Scientist: The target is a glutaredoxin domain-containing protein from Saccharomycetales: MASVTYLKKAQAYIDNNQYFAISKSWCPDCHYLVAILKKYGVLNKFEILELDKLKDQKEAFELEKAFTQLSGRKWVPTIWANGKYFGTEQDLKKYESLDQTEEIFKKNGLL

The starting antibody Fv, numbered sequentially along its heavy chain (HC) and light chain (LC), is: VH: QVQLVQSGAEVKKPGASVKVSCKASGYIFTYYWFHWVRQAPGQGLEWMGYISLFEDDIKYNEKFKGKATMTSDTSASTAYMELSSLRSDDTAVYYCARQGDGEDSFAYWGQGTTVTVSS VL: DIVMTQSPSTLSASVGDRVTITCKASQSIIWDLAWYQQKPGKAPKLLISDADDLQSGVPSRFSGSGSGTEFTLTISSLQPDDFATYFCQQSLRLTFTFGQGTKLEIK

Co-folded model of the target and the binder:
Amino acid sequence: MASVTYLKKAQAYIDNNQYFAISKSWCPDCHYLVAILKKYGVLNKFEILELDKLKDQKEAFELEKAFTQLSGRKWVPTIWANGKYFGTEQDLKKYESLDQTEEIFKKNGLL
Amino acid sequence: QVQLVQSGAEVKKPGASVKVSCKASGYIFTYYWFHWVRQAPGQGLEWMGYISLFEDDIKYNEKFKGKATMTSDTSASTAYMELSSLRSDDTAVYYCARQGDGEDSFAYWGQGTTVTVSS
Amino acid sequence: DIVMTQSPSTLSASVGDRVTITCKASQSIIWDLAWYQQKPGKAPKLLISDADDLQSGVPSRFSGSGSGTEFTLTISSLQPDDFATYFCQQSLRLTFTFGQGTKLEIK
Repeated sequence: MASVTYLKKAQAYIDNNQYFAISKSWCPDCHYLVAILKKYGVLNKFEILELDKLKDQKEAFELEKAFTQLSGRKWVPTIWANGKYFGTEQDLKKYESLDQTEEIFKKNGLL
Repeated sequence: QVQLVQSGAEVKKPGASVKVSCKASGYIFTYYWFHWVRQAPGQGLEWMGYISLFEDDIKYNEKFKGKATMTSDTSASTAYMELSSLRSDDTAVYYCARQGDGEDSFAYWGQGTTVTVSS
Repeated sequence: DIVMTQSPSTLSASVGDRVTITCKASQSIIWDLAWYQQKPGKAPKLLISDADDLQSGVPSRFSGSGSGTEFTLTISSLQPDDFATYFCQQSLRLTFTFGQGTKLEIK
């Protein structure tokens, strides 16, 4: 269970960045996210927080707990758009397989 | 199925160099970090460093800077580790390893390459 | 640098025994700890990640616990296949440091 302090900090990341994701630098699913964002030319619109590269790893641990509580799942990458939960790389894989990614990005203001 | 197949055993004289290869298959080679681990005879495991193929980033354990050089050939799905200026205390088994899918621990290992340095 | 110290260095036990191996970190690694099993002439095998997360295919008699600086690997009822060397490994801040190993021998 995350502290109120870190819930507020995690929520601030989500609220202050129109397109936001949490990530870990070693994570292959996070690399898939980056690859898809590059494919559609929208990587530069994202704030991506690499939790494992934060200087304060005790803070990183508390932030991950907070993001987990806000999304309902401990997962990287987890994506928020327009202040709301968007999904994970698994959702992007689904959209790519159905040729729906461009449509969904347009609906969210990315394209 | 993930496989890491290493090059064969090497016998070298002091002062020579050796290049160990690790051929990967069964996954998207560039999406995963690649690690090298040393084990001297009768000794424990020593992490030598990683190469992040996706970020084109390399980090060495300080102990092995100047001794080891890690490279890759993405078209061949092969990672390499070269040891220079070999001494007898470089005699060891050298492993390549790959992280798991959901953790940074080493879920997959090559079979090991024995490097023997003797005069 | 984070130093990982295992104890004991050698442990003698009989089939059916409950055994515990301890790994201590020189500073807090939160729960970024893995356990490996290695048999002679073989590559290490990952047993546990993130201190207590049992890998697929690893028998349930293996368990991990701990956080911060002190961690344990427990085998609840030792089997003949479990005689091996065990290593802990920390991964905090993307450095990867192994403990010196614990050799588990038949008594």

Colleague: However plausible they seem, the structures and binding effects here are computed, not measured.

Scientist: The first mutant combines HC F54->S and HC Q99->L. F54 lies against target H31 and V34, while Q99 touches target W26 and hydrogen-bonds to its backbone. What happens?

Colleague: Predicted binding is greatly reduced. The model cannot place the antibody reliably, so there are no new contacts to read. Losing the ring, the hydrogen bond or both could be responsible.

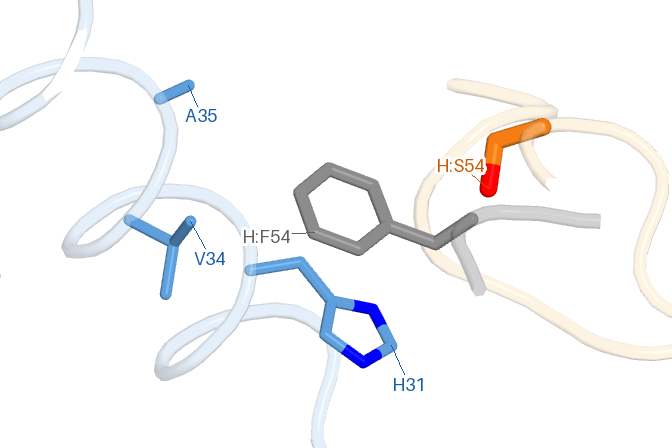
HC F54->S is overlaid on the earlier pose near target H31, V34 and A35, with the old side chain gray, the new one orange and target residues blue. Throughout, dashed lines are the polar contacts of just the one model drawn; a bond that most other predictions lack is treated as absent in the text.

Scientist: What about HC F54->K alone, replacing the ring beside target H31 and V34 with a positive charge?

Colleague: That mutant is far less likely to bind, by the model, and its position on the target is also uncertain. A flexible, charged lysine is probably a poor substitute for a flat, nonpolar ring on this patch.

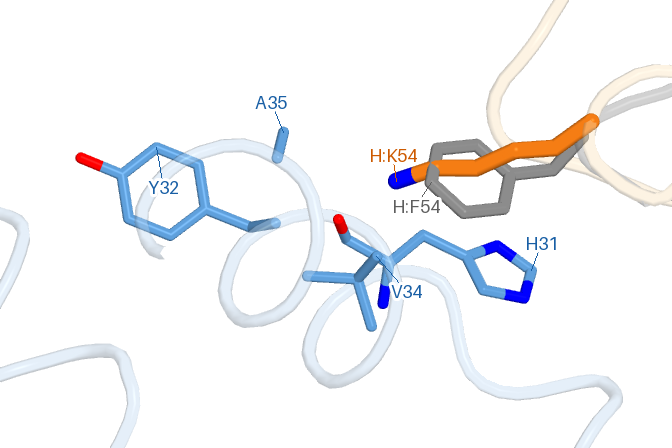
HC F54->K is overlaid on the earlier pose beside target H31, Y32, V34 and A35.

Scientist: HC G102, in CDR-H3, only grazes target W26. What does HC G102->R do?

Colleague: It greatly improves predicted binding, and this mutant becomes the working design. The arginine forms a salt bridge with target D29, rests against target W75 and hydrogen-bonds to the backbone of target V76. Its long side chain and charged tip seem to reach partners that glycine cannot.

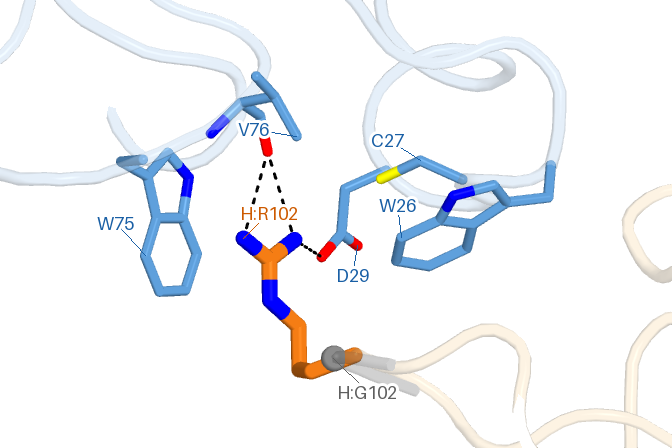
HC G102->R is shown with target W26, C27, D29, W75 and V76.

Scientist: HC S52, in CDR-H2, makes no consistent contact with the target. How does HC S52->D fare?

Colleague: Predicted binding is improved, and the mutation joins the working design. The aspartate makes no consistent contact either, but nearby HC E55 loses both an unfavorable approach to target E50 and a salt bridge with target K53. Relief of that repulsion may help, though the contacts do not settle the cause.

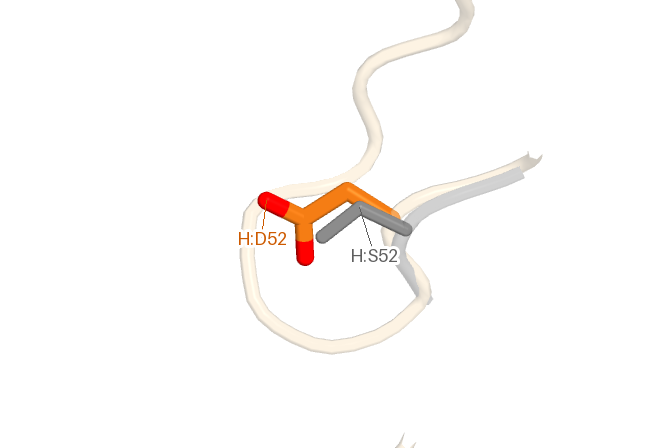
HC S52->D is shown with no target residue close enough to draw.

Scientist: Next are HC W33->M and HC D101->L together. W33, in CDR-H1, sits against target S25 and W26, and D101 just brushes target W26, P28 and D29.

Colleague: By the model, this pair is much less likely to bind. Methionine keeps target W26 but loses S25, and leucine settles against target P28. LC L94 trades target D52 for W26, and LC R93 gains target Q57. The smaller surface at HC 33 may matter, as may the lost charge at HC 101, but this mutant cannot separate them.

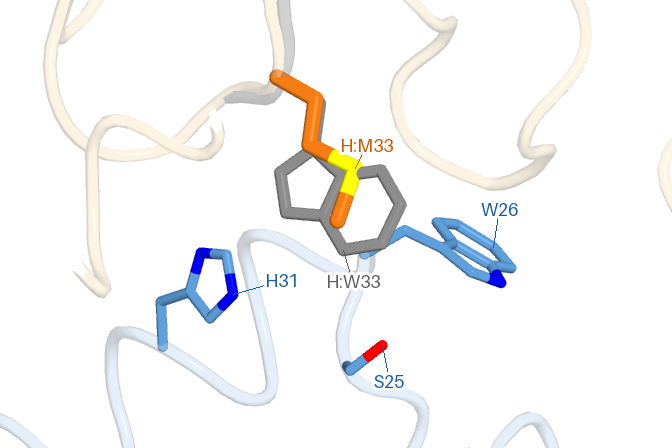
HC W33->M is shown beside target S25, W26 and H31.

Scientist: LC I30, in CDR-L1, touches target Q57, K58 and F61. What comes of LC I30->F?

Colleague: Predicted binding is essentially unchanged, so isoleucine stays. Phenylalanine meets the same three helix residues, and LC R93 picks up target Q57. The larger side chain apparently adds little to what isoleucine provides.

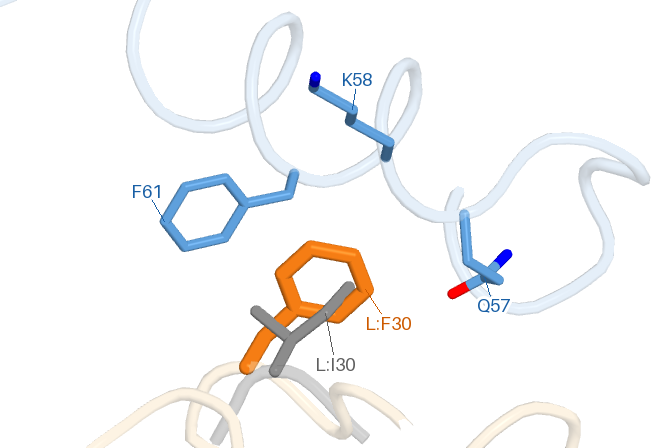
LC I30->F is shown with target Q57, K58 and F61.

Scientist: HC R102 engages target D29, W75 and the backbone of V76. What happens with HC R102->M?

Colleague: There is a large reduction in predicted binding. Methionine still lies against target W75, but the salt bridge and hydrogen bond are gone. LC R93 also loses a hydrogen bond to the backbone of target K55. This suggests that length and packing are not enough, and that much of arginine's value lies in its charged, hydrogen-donating tip.

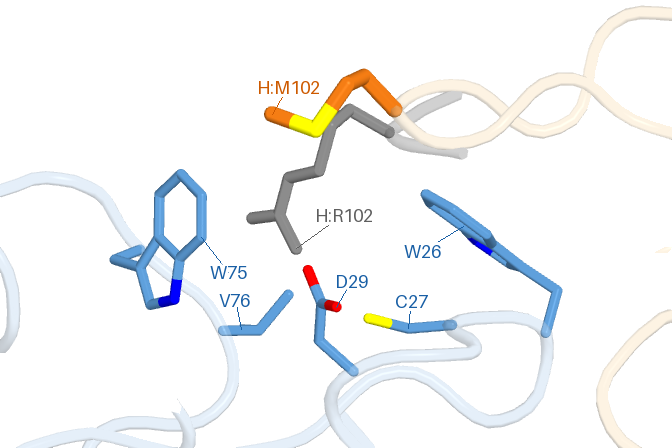
HC R102->M is shown among target W26, C27, D29, W75 and V76.

Scientist: HC Y31, in CDR-H1, covers target P28, H31 and Y32, with a backbone hydrogen bond to target H31. And if it becomes histidine, HC Y31->H?

Colleague: The mutant is less likely to bind, by the model. Histidine retains the hydrogen bond and the contact with target H31, but loses target P28 and Y32. Its smaller ring probably spans too little of this helix.

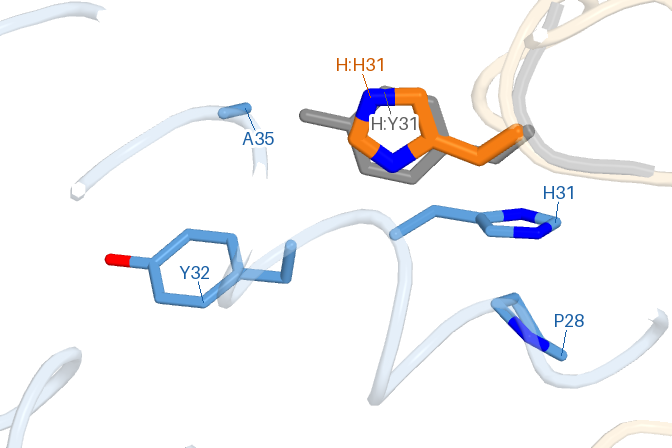
HC Y31->H is shown with target P28, H31, Y32 and A35.

Scientist: Take HC Y31->G with HC F54->I. The tyrosine covers that same patch, and the phenylalanine meets target H31 and V34.

Colleague: Predicted binding is sharply reduced. Glycine hardly reaches target P28 and H31, and isoleucine holds target H31 but loses V34, while LC R93 gains target Q57. Thinner coverage of the helix is the likely cause, though neither mutation can be singled out.

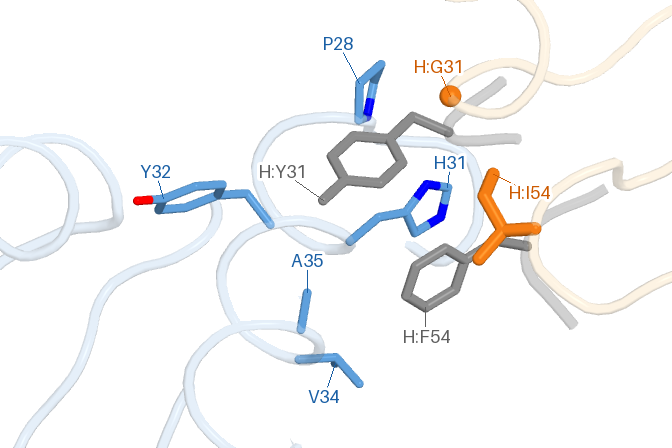
HC Y31->G and HC F54->I are shown with target P28, H31, Y32, V34 and A35.

Scientist: The neighboring HC Y32 rests on target P28. How does HC Y32->R compare?

Colleague: The model makes it far less likely to bind. Arginine still touches target P28, so the contacts do not explain the drop. Aromatic rings often stack well on proline, and a flexible, charged side chain may not reproduce that fit.

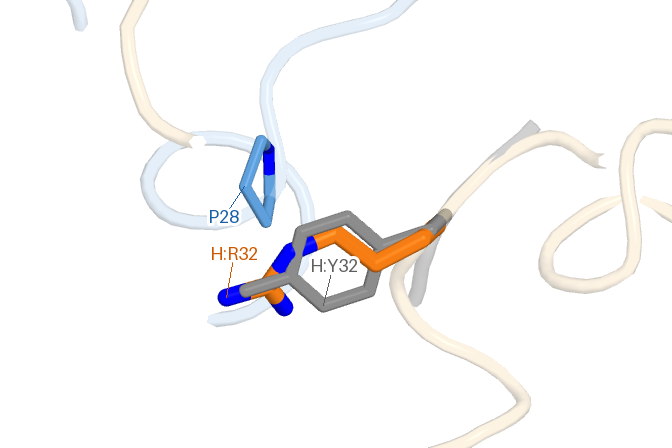
HC Y32->R is shown next to target P28.

Scientist: In CDR-L3, LC L94 lies against target D52 and K53. What does LC L94->Y give?

Colleague: Reduced predicted binding. Tyrosine touches target W26 and D52 and hydrogen-bonds to the latter, but gives up target K53, and LC I30 loses target F61. The bulkier ring may shift the light chain at a cost that the new hydrogen bond does not repay.

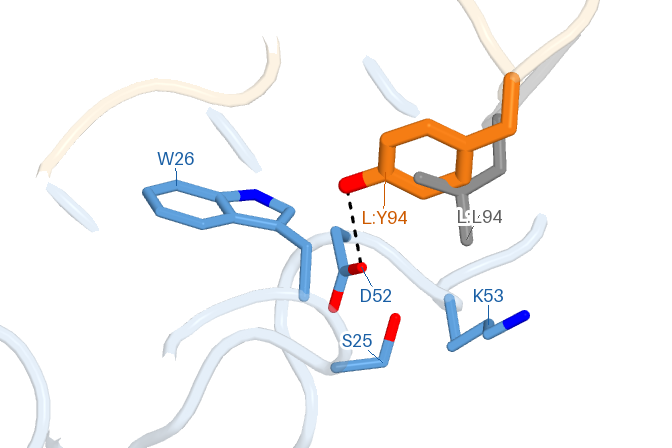
LC L94->Y is shown with target S25, W26, D52 and K53.

Scientist: What about HC W33->M by itself, replacing the tryptophan on target S25 and W26?

Colleague: Predicted binding is reduced, though less severely than alongside HC D101->L, which suggests that mutation has its own cost in the pair. Methionine again keeps only target W26, and LC L94 moves from target D52 to W26. LC R93 gains target Q57 and switches its hydrogen bond from the backbone of target K55 to that of L54. The broad tryptophan ring probably seats this loop better.

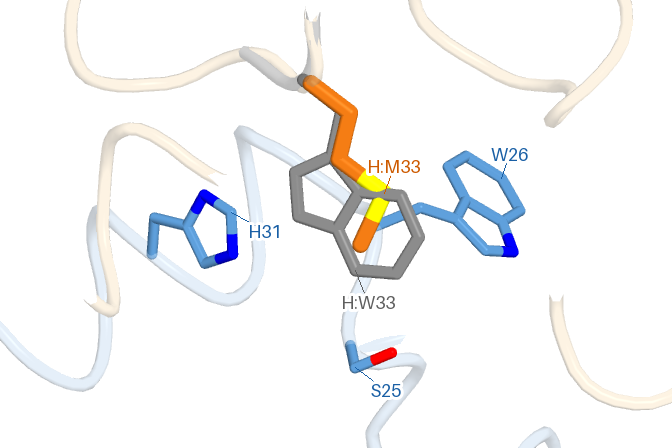
The single mutation HC W33->M is shown with target S25, W26 and H31.

Scientist: HC F54 still meets target H31 and V34 in the working design. How does HC F54->S do alone here?

Colleague: It greatly reduces predicted binding. Serine touches target H31 and hydrogen-bonds to it, but loses target V34, and LC R93 loses its bond to the backbone of target K55. A small polar group seems unable to replace the ring's nonpolar packing, consistent with the other mutants that remove this phenylalanine.

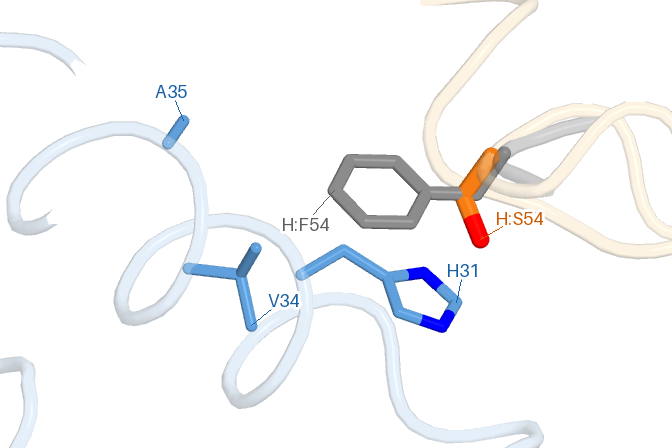
HC F54->S is shown beside target H31, V34 and A35.

Scientist: LC L92, in CDR-L3, leans on target Q57. What is the effect of LC L92->T?

Colleague: The mutant is about as likely to bind, by the model, and leucine stays. Threonine only skims target Q57, and LC R93 again loses its bond to the backbone of target K55. Neither interaction appears to contribute much.

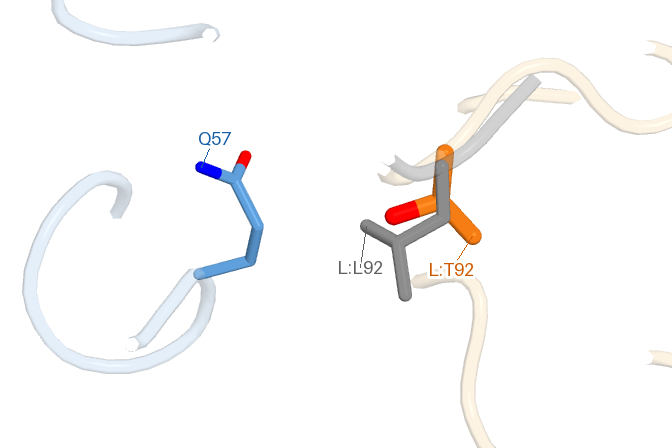
LC L92->T is shown with target Q57.

Scientist: Consider HC D104->P with LC W31->E. The aspartate, in CDR-H3, touches target W26, and the tryptophan, in CDR-L1, touches target F61.

Colleague: Together they improve predicted binding, and both enter the working design. Each new residue keeps its predecessor's partner, so the contacts offer no clear reason. Proline may stiffen the loop and give target W26 a less polar neighbor, or glutamate may suit the partly exposed edge of the site. The credit belongs to the pair.

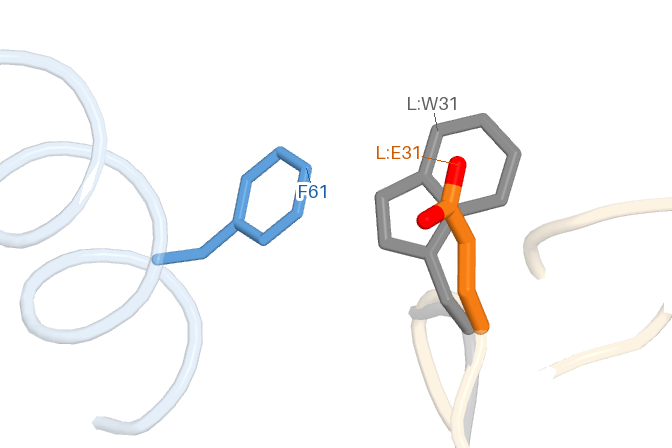
LC W31->E is shown next to target F61.

Scientist: And HC E103->S with HC F106->L, both in CDR-H3? E103 scarcely meets target W26, and F106 has no lasting target contact.

Colleague: They leave predicted binding about unchanged, and neither is kept. Serine remains at the fringe of target W26, and leucine makes no lasting contact. Both positions seem peripheral, although opposing effects could cancel.

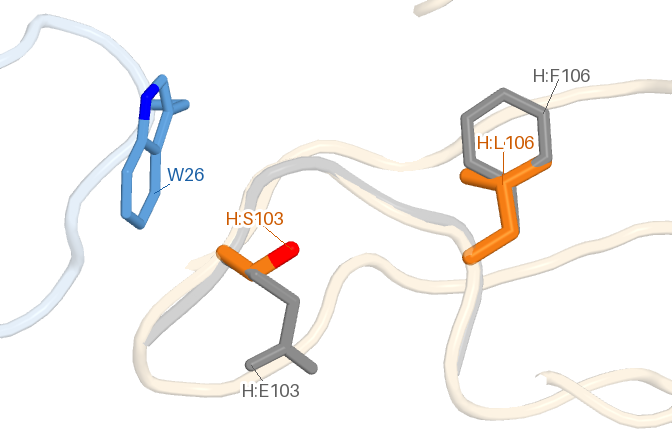
HC E103->S and HC F106->L are shown with target W26.

Scientist: Which design is best overall?

Colleague: The one carrying HC S52->D, HC G102->R, HC D104->P and LC W31->E. Its predicted binding is greatly improved over the start, and the model is confident in its interface.

Its sequence is: VH: QVQLVQSGAEVKKPGASVKVSCKASGYIFTYYWFHWVRQAPGQGLEWMGYIDLFEDDIKYNEKFKGKATMTSDTSASTAYMELSSLRSDDTAVYYCARQGDREPSFAYWGQGTTVTVSS VL: DIVMTQSPSTLSASVGDRVTITCKASQSIIEDLAWYQQKPGKAPKLLISDADDLQSGVPSRFSGSGSGTEFTLTISSLQPDDFATYFCQQSLRLTFTFGQGTKLEIK

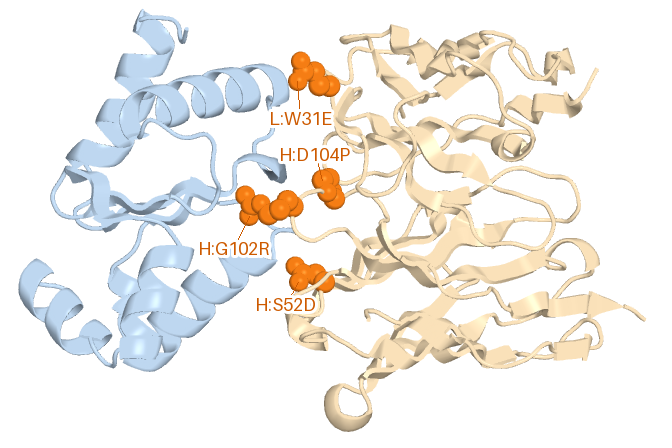
The final complex shows the target in pale blue and the binder in pale orange, with side chains that differ from the start as orange spheres.

Scientist: What does this target want from a binder?

Colleague: The predictions favor aromatic heavy-chain residues across the target's loop at S25 and W26 and the helix that follows. That means HC Y31 on target P28, H31 and Y32, HC Y32 on target P28, HC W33 on target S25 and W26, and HC F54 on target H31 and V34. They also favor arginine at HC 102, which reaches target D29, W75 and the V76 backbone at once. HC Q99 bonds to the backbone of target W26, though its contribution is never isolated.

Aspartate at HC 52 is favored, apparently indirectly, as is HC P104 paired with LC E31. The light chain accepts phenylalanine at LC 30 or threonine at LC 92, both near target Q57, but does better with leucine than tyrosine at LC 94. The predictions argue against shrinking those heavy-chain aromatics, replacing them with charged residues, removing the charged tip at HC 102, or giving up existing packing for a single new hydrogen bond.